Researcher: The target is lysine-specific demethylase 4B from Neoptera, possibly just one domain of it: MWKTTFAWHTEDMDLYSINYLHFGAPKTWYAIPPEHGRRLERLANGFFPTNYQSCQSFLRHKMSLISPQILRQYSIPCNKITQEAGEIMITFPYGYHAGFNHGFNCAESTNFATPRWVEYGKRATQCTCSKDMVKISMDTFVKRFQPDRYELWLRGEDIGPHPEDPRQTAAPMPSKMDLL

The starting nanobody, numbered sequentially along its chain, is: QVQLQESGGGLVQAGGSLRLSCAASGGTFDLILMAWFRQAPGKAREFAAGIFVIIGITDYEDSVKGRFTISRDNAKNTMYLQMNSLKPEDTAVYYCAAAPPEPRLTLRNPSEYAYWGKGTQVTVSS

This is the structural model for those sequences.
Amino acid sequence: MWKTTFAWHTEDMDLYSINYLHFGAPKTWYAIPPEHGRRLERLANGFFPTNYQSCQSFLRHKMSLISPQILRQYSIPCNKITQEAGEIMITFPYGYHAGFNHGFNCAESTNFATPRWVEYGKRATQCTCSKDMVKISMDTFVKRFQPDRYELWLRGEDIGPHPEDPRQTAAPMPSKMDLL
Amino acid sequence: QVQLQESGGGLVQAGGSLRLSCAASGGTFDLILMAWFRQAPGKAREFAAGIFVIIGITDYEDSVKGRFTISRDNAKNTMYLQMNSLKPEDTAVYYCAAAPPEPRLTLRNPSEYAYWGKGTQVTVSS
């Protein structure tokens, strides 16, 4: 069972992902709408308090299994989709997903960006307990796709809500890694 | 708005070649699926060739496989269909189609394409 599962996560930098199933057994996906991602995080923090104390972004370790039954118990919307061979699955920015393979298969995947993603990438959280975490420089993306906000962002004055969490009212000031 | 414009159609003798182009404009950065469909007189529109833009996976209808090649030039936002060894049965209006990200997609289903060009005529004489 565990050999065929993938744990709850969003993509690095909250990017899109595309997954093509070349051949073999189907892959079942569980996906939480991005607007409910904070609810999953709060639930996970409560179920795994030691992990949360060690790293506030511990879900990025991709080791946390939470059953769909538990999600239903806590009223967190969760979509189930089964991908057959020859089909593409796309996960959206800040879309938590998990799932399993029904057996042996061959799939190919990668991350990608669109202009819509840039606001998510500006606000993506990172694991603080690992030196090997992925960080993408946001400077070129913000300058190219949000030119009217670029100077505000550089000064830490980029006011506006997170696309999926209206309680976040501003984009974080860029880090050194954002400006490389 | 995304707009698709086909070009490169025309009259060609059997055994000849044509290259179709589909230029995309207006919000094209999130197009992840592109394809050519064709419609012969009195027939339904059918899939000819398609490409998943990001991962470069292509698919071809059986009757064109080995003769047609789909490709894309990301710098020009242009998709191409190189058509070799053309047959009279290839005579049709060729339509360019494109789709933005959706949770689940397949190449061959015309209902999954949000944007369509006006078509370009290809006529293959015997």

Modeller: All structures and outcomes here are computed predictions, with no experiment behind them.

Researcher: What does the first round, Ile55Leu + Leu105Met, do?

Modeller: It ranks higher, and both edits carry forward. In CDR2, Leu55 keeps the target's Ile18 but trades Tyr20 for Glu108 and Thr110. In CDR3, Met105 retains the backbone hydrogen bond to the target's Ile88 and adds contact with Ile90. Either hydrophobic side chain may simply fit the target's strands better.

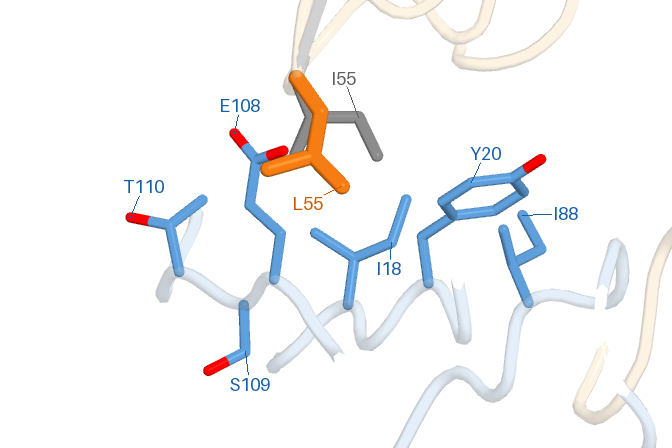
Ile55Leu near Ile18, Tyr20, Glu108 and Thr110, with the old side chain gray, the new one orange and target residues blue. Only one of the repeated predictions is pictured each time, with dashes for its possible hydrogen bonds; the description keeps to bonds found in a majority of the models.

Researcher: And Ile32Tyr + Leu55Met?

Modeller: That ranks far worse. Ile32, in CDR1, lies against the target's Ile90 and Phe112, and a tyrosine ring might crowd them. But the new design has no reliable predicted pose, so its contacts cannot implicate either edit.

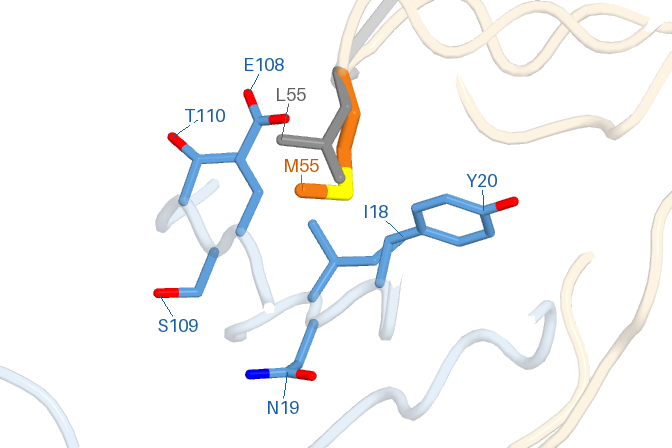
Leu55Met with the target's Ile18, Glu108 and Thr110.

Researcher: How about Phe29Thr + Ile57Tyr?

Modeller: The pair ranks lower. In CDR1, Phe29 touches the target's Pro115, Arg144 and Phe145, while the smaller threonine reaches only Pro115. In CDR2, Tyr57 keeps the target's Tyr20, adds His22 and hydrogen-bonds to Glu108. Those extra contacts are not enough, though either edit could be responsible.

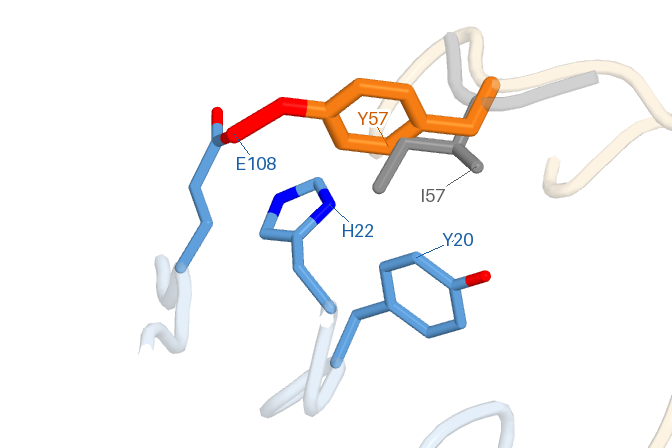
Ile57Tyr beside the target's Tyr20, His22 and Glu108.

Researcher: What happens with Asp30Phe + Arg104Glu?

Modeller: The design ranks much lower. Phe30, in CDR1, adds the target's Phe112 to its Thr114 contact, but neighbouring Phe29 loses Arg144 and Phe145. In CDR3, Glu104 still touches the target's Ile81 and Met89 but lacks arginine's hydrogen bond to the Thr82 backbone. It also puts negative charge near the target's Glu87, plausibly causing repulsion.

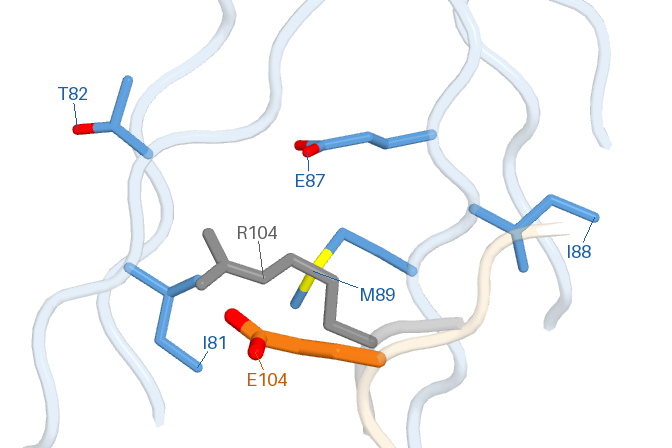
Arg104Glu near the target's Ile81, Thr82, Glu87 and Met89.

Researcher: Next is Glu102Ser + Pro103Ile, both in CDR3.

Modeller: This ranks better and becomes the best design so far. Position 102 only grazes the target's Ile90 and Phe92, before and after. Ile103, like the proline, touches Phe92 and makes a backbone hydrogen bond to Ile90. The unchanged contacts leave the gain unexplained, although isoleucine generally suits strand-like backbone pairing.

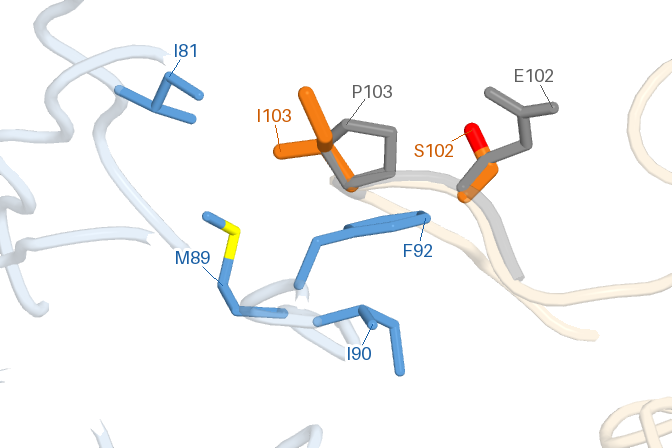
Pro103Ile and Glu102Ser beside the target's Ile90 and Phe92.

Researcher: What about Ile32Val + Arg104Lys?

Modeller: It ranks higher again, so both stay. The smaller Val32 still meets the target's Ile90 and Phe112. Lys104 preserves arginine's contacts with Ile81, Glu87 and Met89 and its hydrogen bond to the Thr82 backbone, and adds a salt bridge to Glu87. That charge pairing may help, though valine could contribute too.

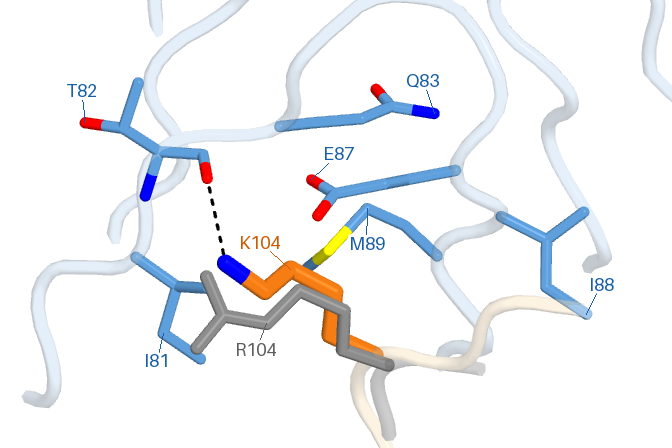
Arg104Lys with the target's Ile81, Thr82, Glu87 and Met89.

Researcher: And Leu33Arg + Ser102Tyr?

Modeller: Together they rank far worse. In CDR1, Leu33 brushes the target's Ile88, whereas arginine makes no lasting contact. Tyr102 stays as peripheral as serine. The target's Ile90 gains contact with the binder's Met105 but loses Val32. Added bulk or charge may disturb the loops around this hydrophobic patch.

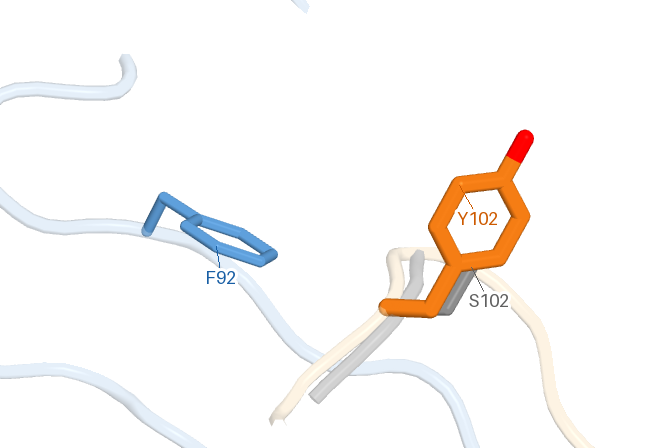
Ser102Tyr near the target's Phe92.

Researcher: How does Phe29Ser + Met105Leu fare?

Modeller: It ranks below the best design so far. Ser29 keeps the target's Pro115 but gives up Phe145. Leu105 holds the backbone hydrogen bond to the target's Ile88 without methionine's packing against that residue. Both edits shed nonpolar contact, and their effects cannot be separated.

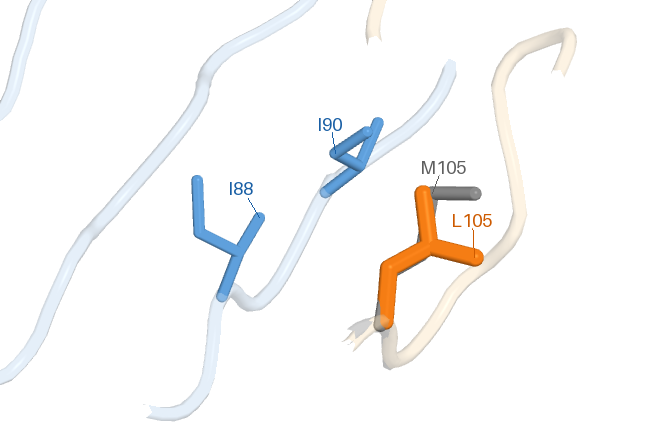
Met105Leu beside the target's Ile88 and Ile90.

Researcher: What comes of Leu55Pro + Thr106His?

Modeller: A much lower ranking. Pro55 drops away from the target's Ile18, Glu108 and Thr110, although the binder's Phe52 picks up Ile18. In CDR3, His106 touches the target's Glu87 just as threonine does. Proline is the likelier cause, since it lacks leucine's reach and constrains the backbone.

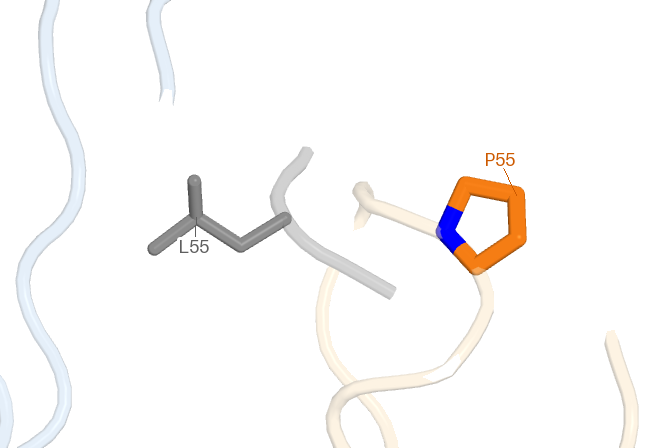
Leu55Pro with the old binder laid onto the new pose, and no target residue close enough to draw.

Researcher: And Ile57Met + Ile103Leu?

Modeller: These rank lower. Met57 adds the target's His22 to Tyr20, and Leu103 adds Ile81 and Met89 while keeping its backbone bond to Ile90. Elsewhere, the binder's Phe29 loses Phe145 and Leu55 loses Thr110, so the local gains may come with a less favourable overall fit.

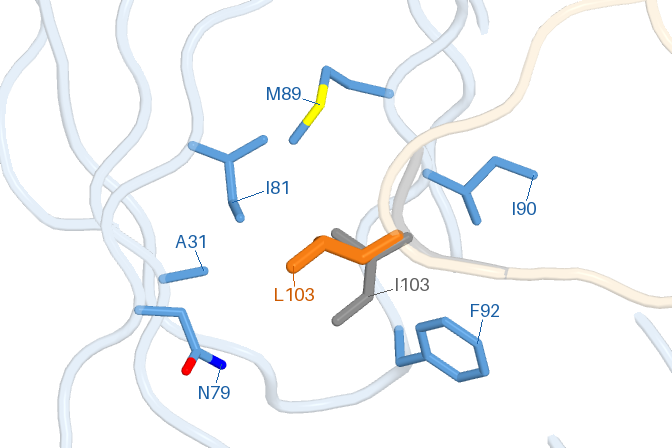
Ile103Leu among the target's Ile81, Met89, Ile90 and Phe92.

Researcher: What about Ile57Thr + Ser102Ile?

Modeller: That ranks worse. The smaller, polar Thr57 leaves the target's Tyr20 and only skims Glu108. Ile102 gains no real contact over serine, and the binder's Met105 no longer packs against Ile88. Losing hydrophobic cover on Tyr20 is one possible reason.

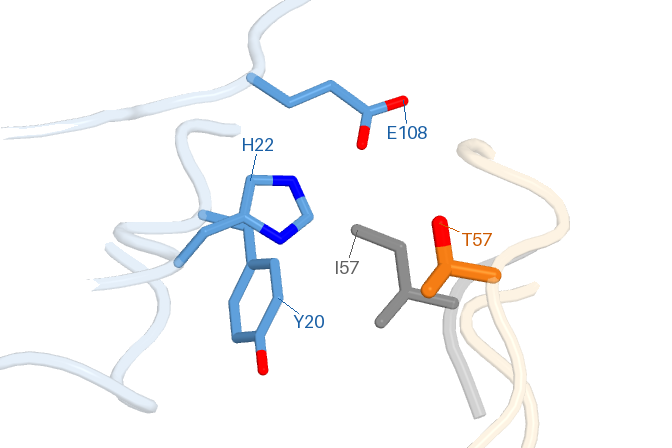
Ile57Thr near the target's Tyr20, His22 and Glu108.

Researcher: How does Leu33Ile + Phe52Asn compare?

Modeller: It ranks better, and both edits are kept. Ile33 brushes the target's Ile88 as leucine does. In CDR2, Phe52 rests against the target's Tyr20 and Ile88, whereas Asn52 only grazes Ile18 and Ile88. The binder's Ile103 regains Phe92, while Met105 loses its packing with Ile88. These contacts do not readily explain the improvement, but the aromatic ring appears dispensable.

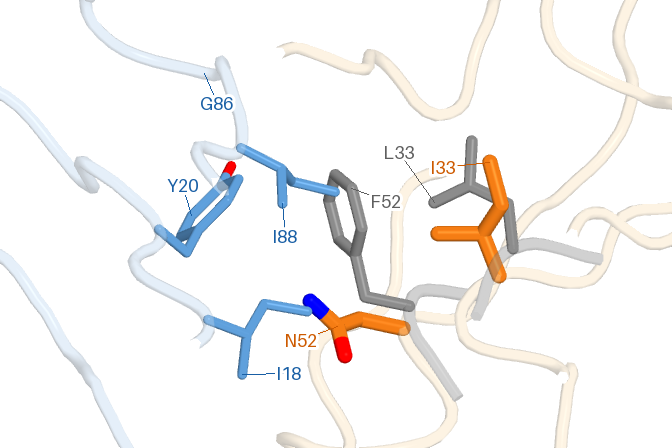
Phe52Asn and Leu33Ile near the target's Ile18, Tyr20 and Ile88.

Researcher: And Phe29Asp + Met105Leu?

Modeller: The ranking is about level, so neither is adopted. Asp29 keeps the target's Pro115 and loses Phe145, and the binder's Ile103 loses Phe92. Position 105 makes its backbone bond to Ile88 either way. The contact with Phe145 therefore seems inessential here, which cautions against blaming earlier drops on its loss alone.

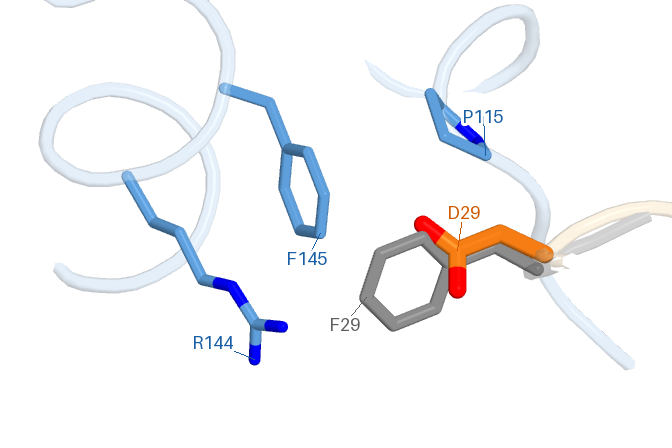
Phe29Asp by the target's Pro115, Arg144 and Phe145.

Researcher: What does Leu55Val + Ile103Ser do?

Modeller: It ranks far lower. Leu55 spans the target's Ile18, Glu108, Ser109 and Thr110, and the shorter valine hardly reaches that surface. Ser103 keeps the backbone bond to Ile90 but loses Phe92. Both edits remove hydrophobic bulk, and each pairing that replaces Leu55 ranks far worse, suggesting that its shape matters.

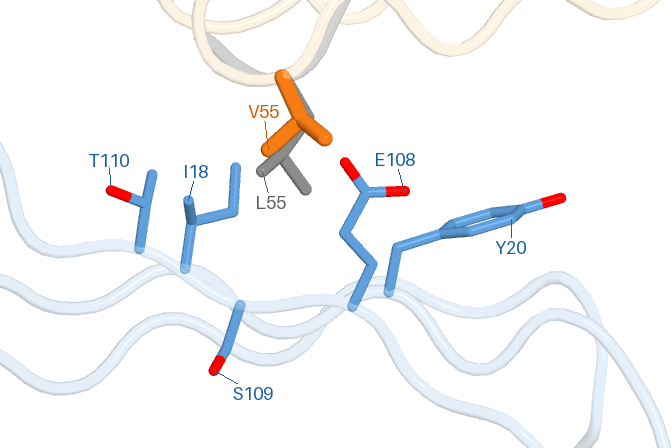
Leu55Val facing the target's Ile18, Glu108, Ser109 and Thr110.

Researcher: And Asp30Ser + Ile103Lys?

Modeller: It ranks about the same and is not kept. Ser30 stays at the fringe, brushing the target's Pro115 as well as Thr114. Lys103 exchanges Phe92 for Ile81, perhaps through its long nonpolar stem, and retains the backbone bond to Ile90.

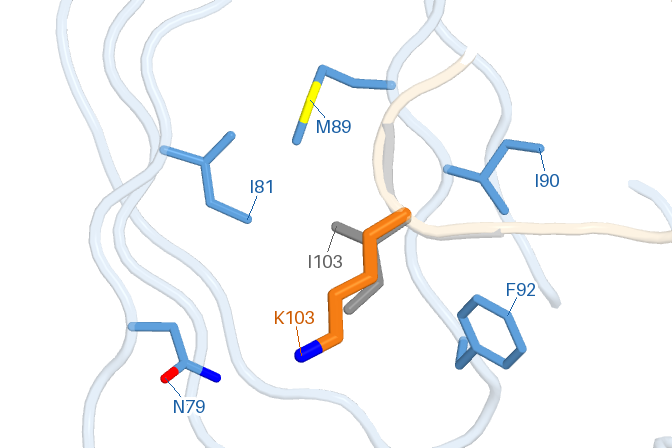
Ile103Lys near the target's Ile81, Ile90 and Phe92.

Researcher: Which design is best overall?

Modeller: The one carrying Ile32Val + Leu33Ile + Phe52Asn + Ile55Leu + Glu102Ser + Pro103Ile + Arg104Lys + Leu105Met. It ranks far above the start, with a confidently predicted interface: QVQLQESGGGLVQAGGSLRLSCAASGGTFDLVIMAWFRQAPGKAREFAAGINVILGITDYEDSVKGRFTISRDNAKNTMYLQMNSLKPEDTAVYYCAAAPPSIKMTLRNPSEYAYWGKGTQVTVSS

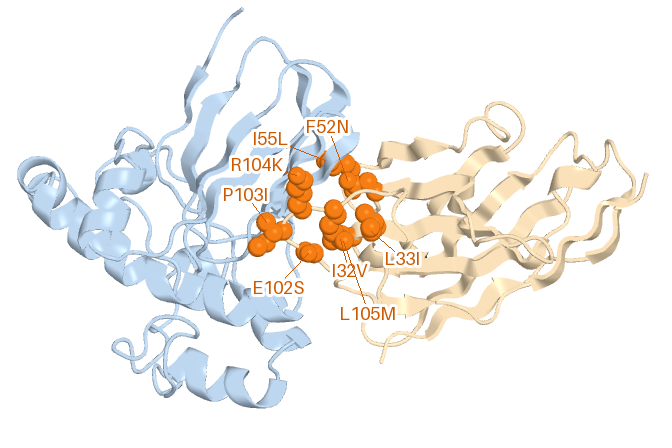
The final complex, with the target pale blue, the binder pale orange and side chains that differ from the start as orange spheres.

Researcher: So what does this target want from a binder?

Modeller: The predictions favour hydrophobic side chains fitted to its strands. The binder's Val32 and Pro101 cover the target's Ile90 and Phe112, Ile54 and Leu55 cover Ile18, and Ile57 meets Tyr20 and His22. CDR3 adds backbone hydrogen bonds from 103 to Ile90 and from 105 to Ile88, with isoleucine and methionine there in the best design, though both positions tolerate some change. Lysine is favoured at 104, facing the target's Glu87. Positions 52 and 102 can be small and polar, and Phe29 appears replaceable.

The predictions argue against replacing Leu55 or Ile57, and against an acid at 104, tyrosine at 32, arginine at 33 or bulk at 102. Because the edits all come in pairs, each of these single-position preferences remains an inference.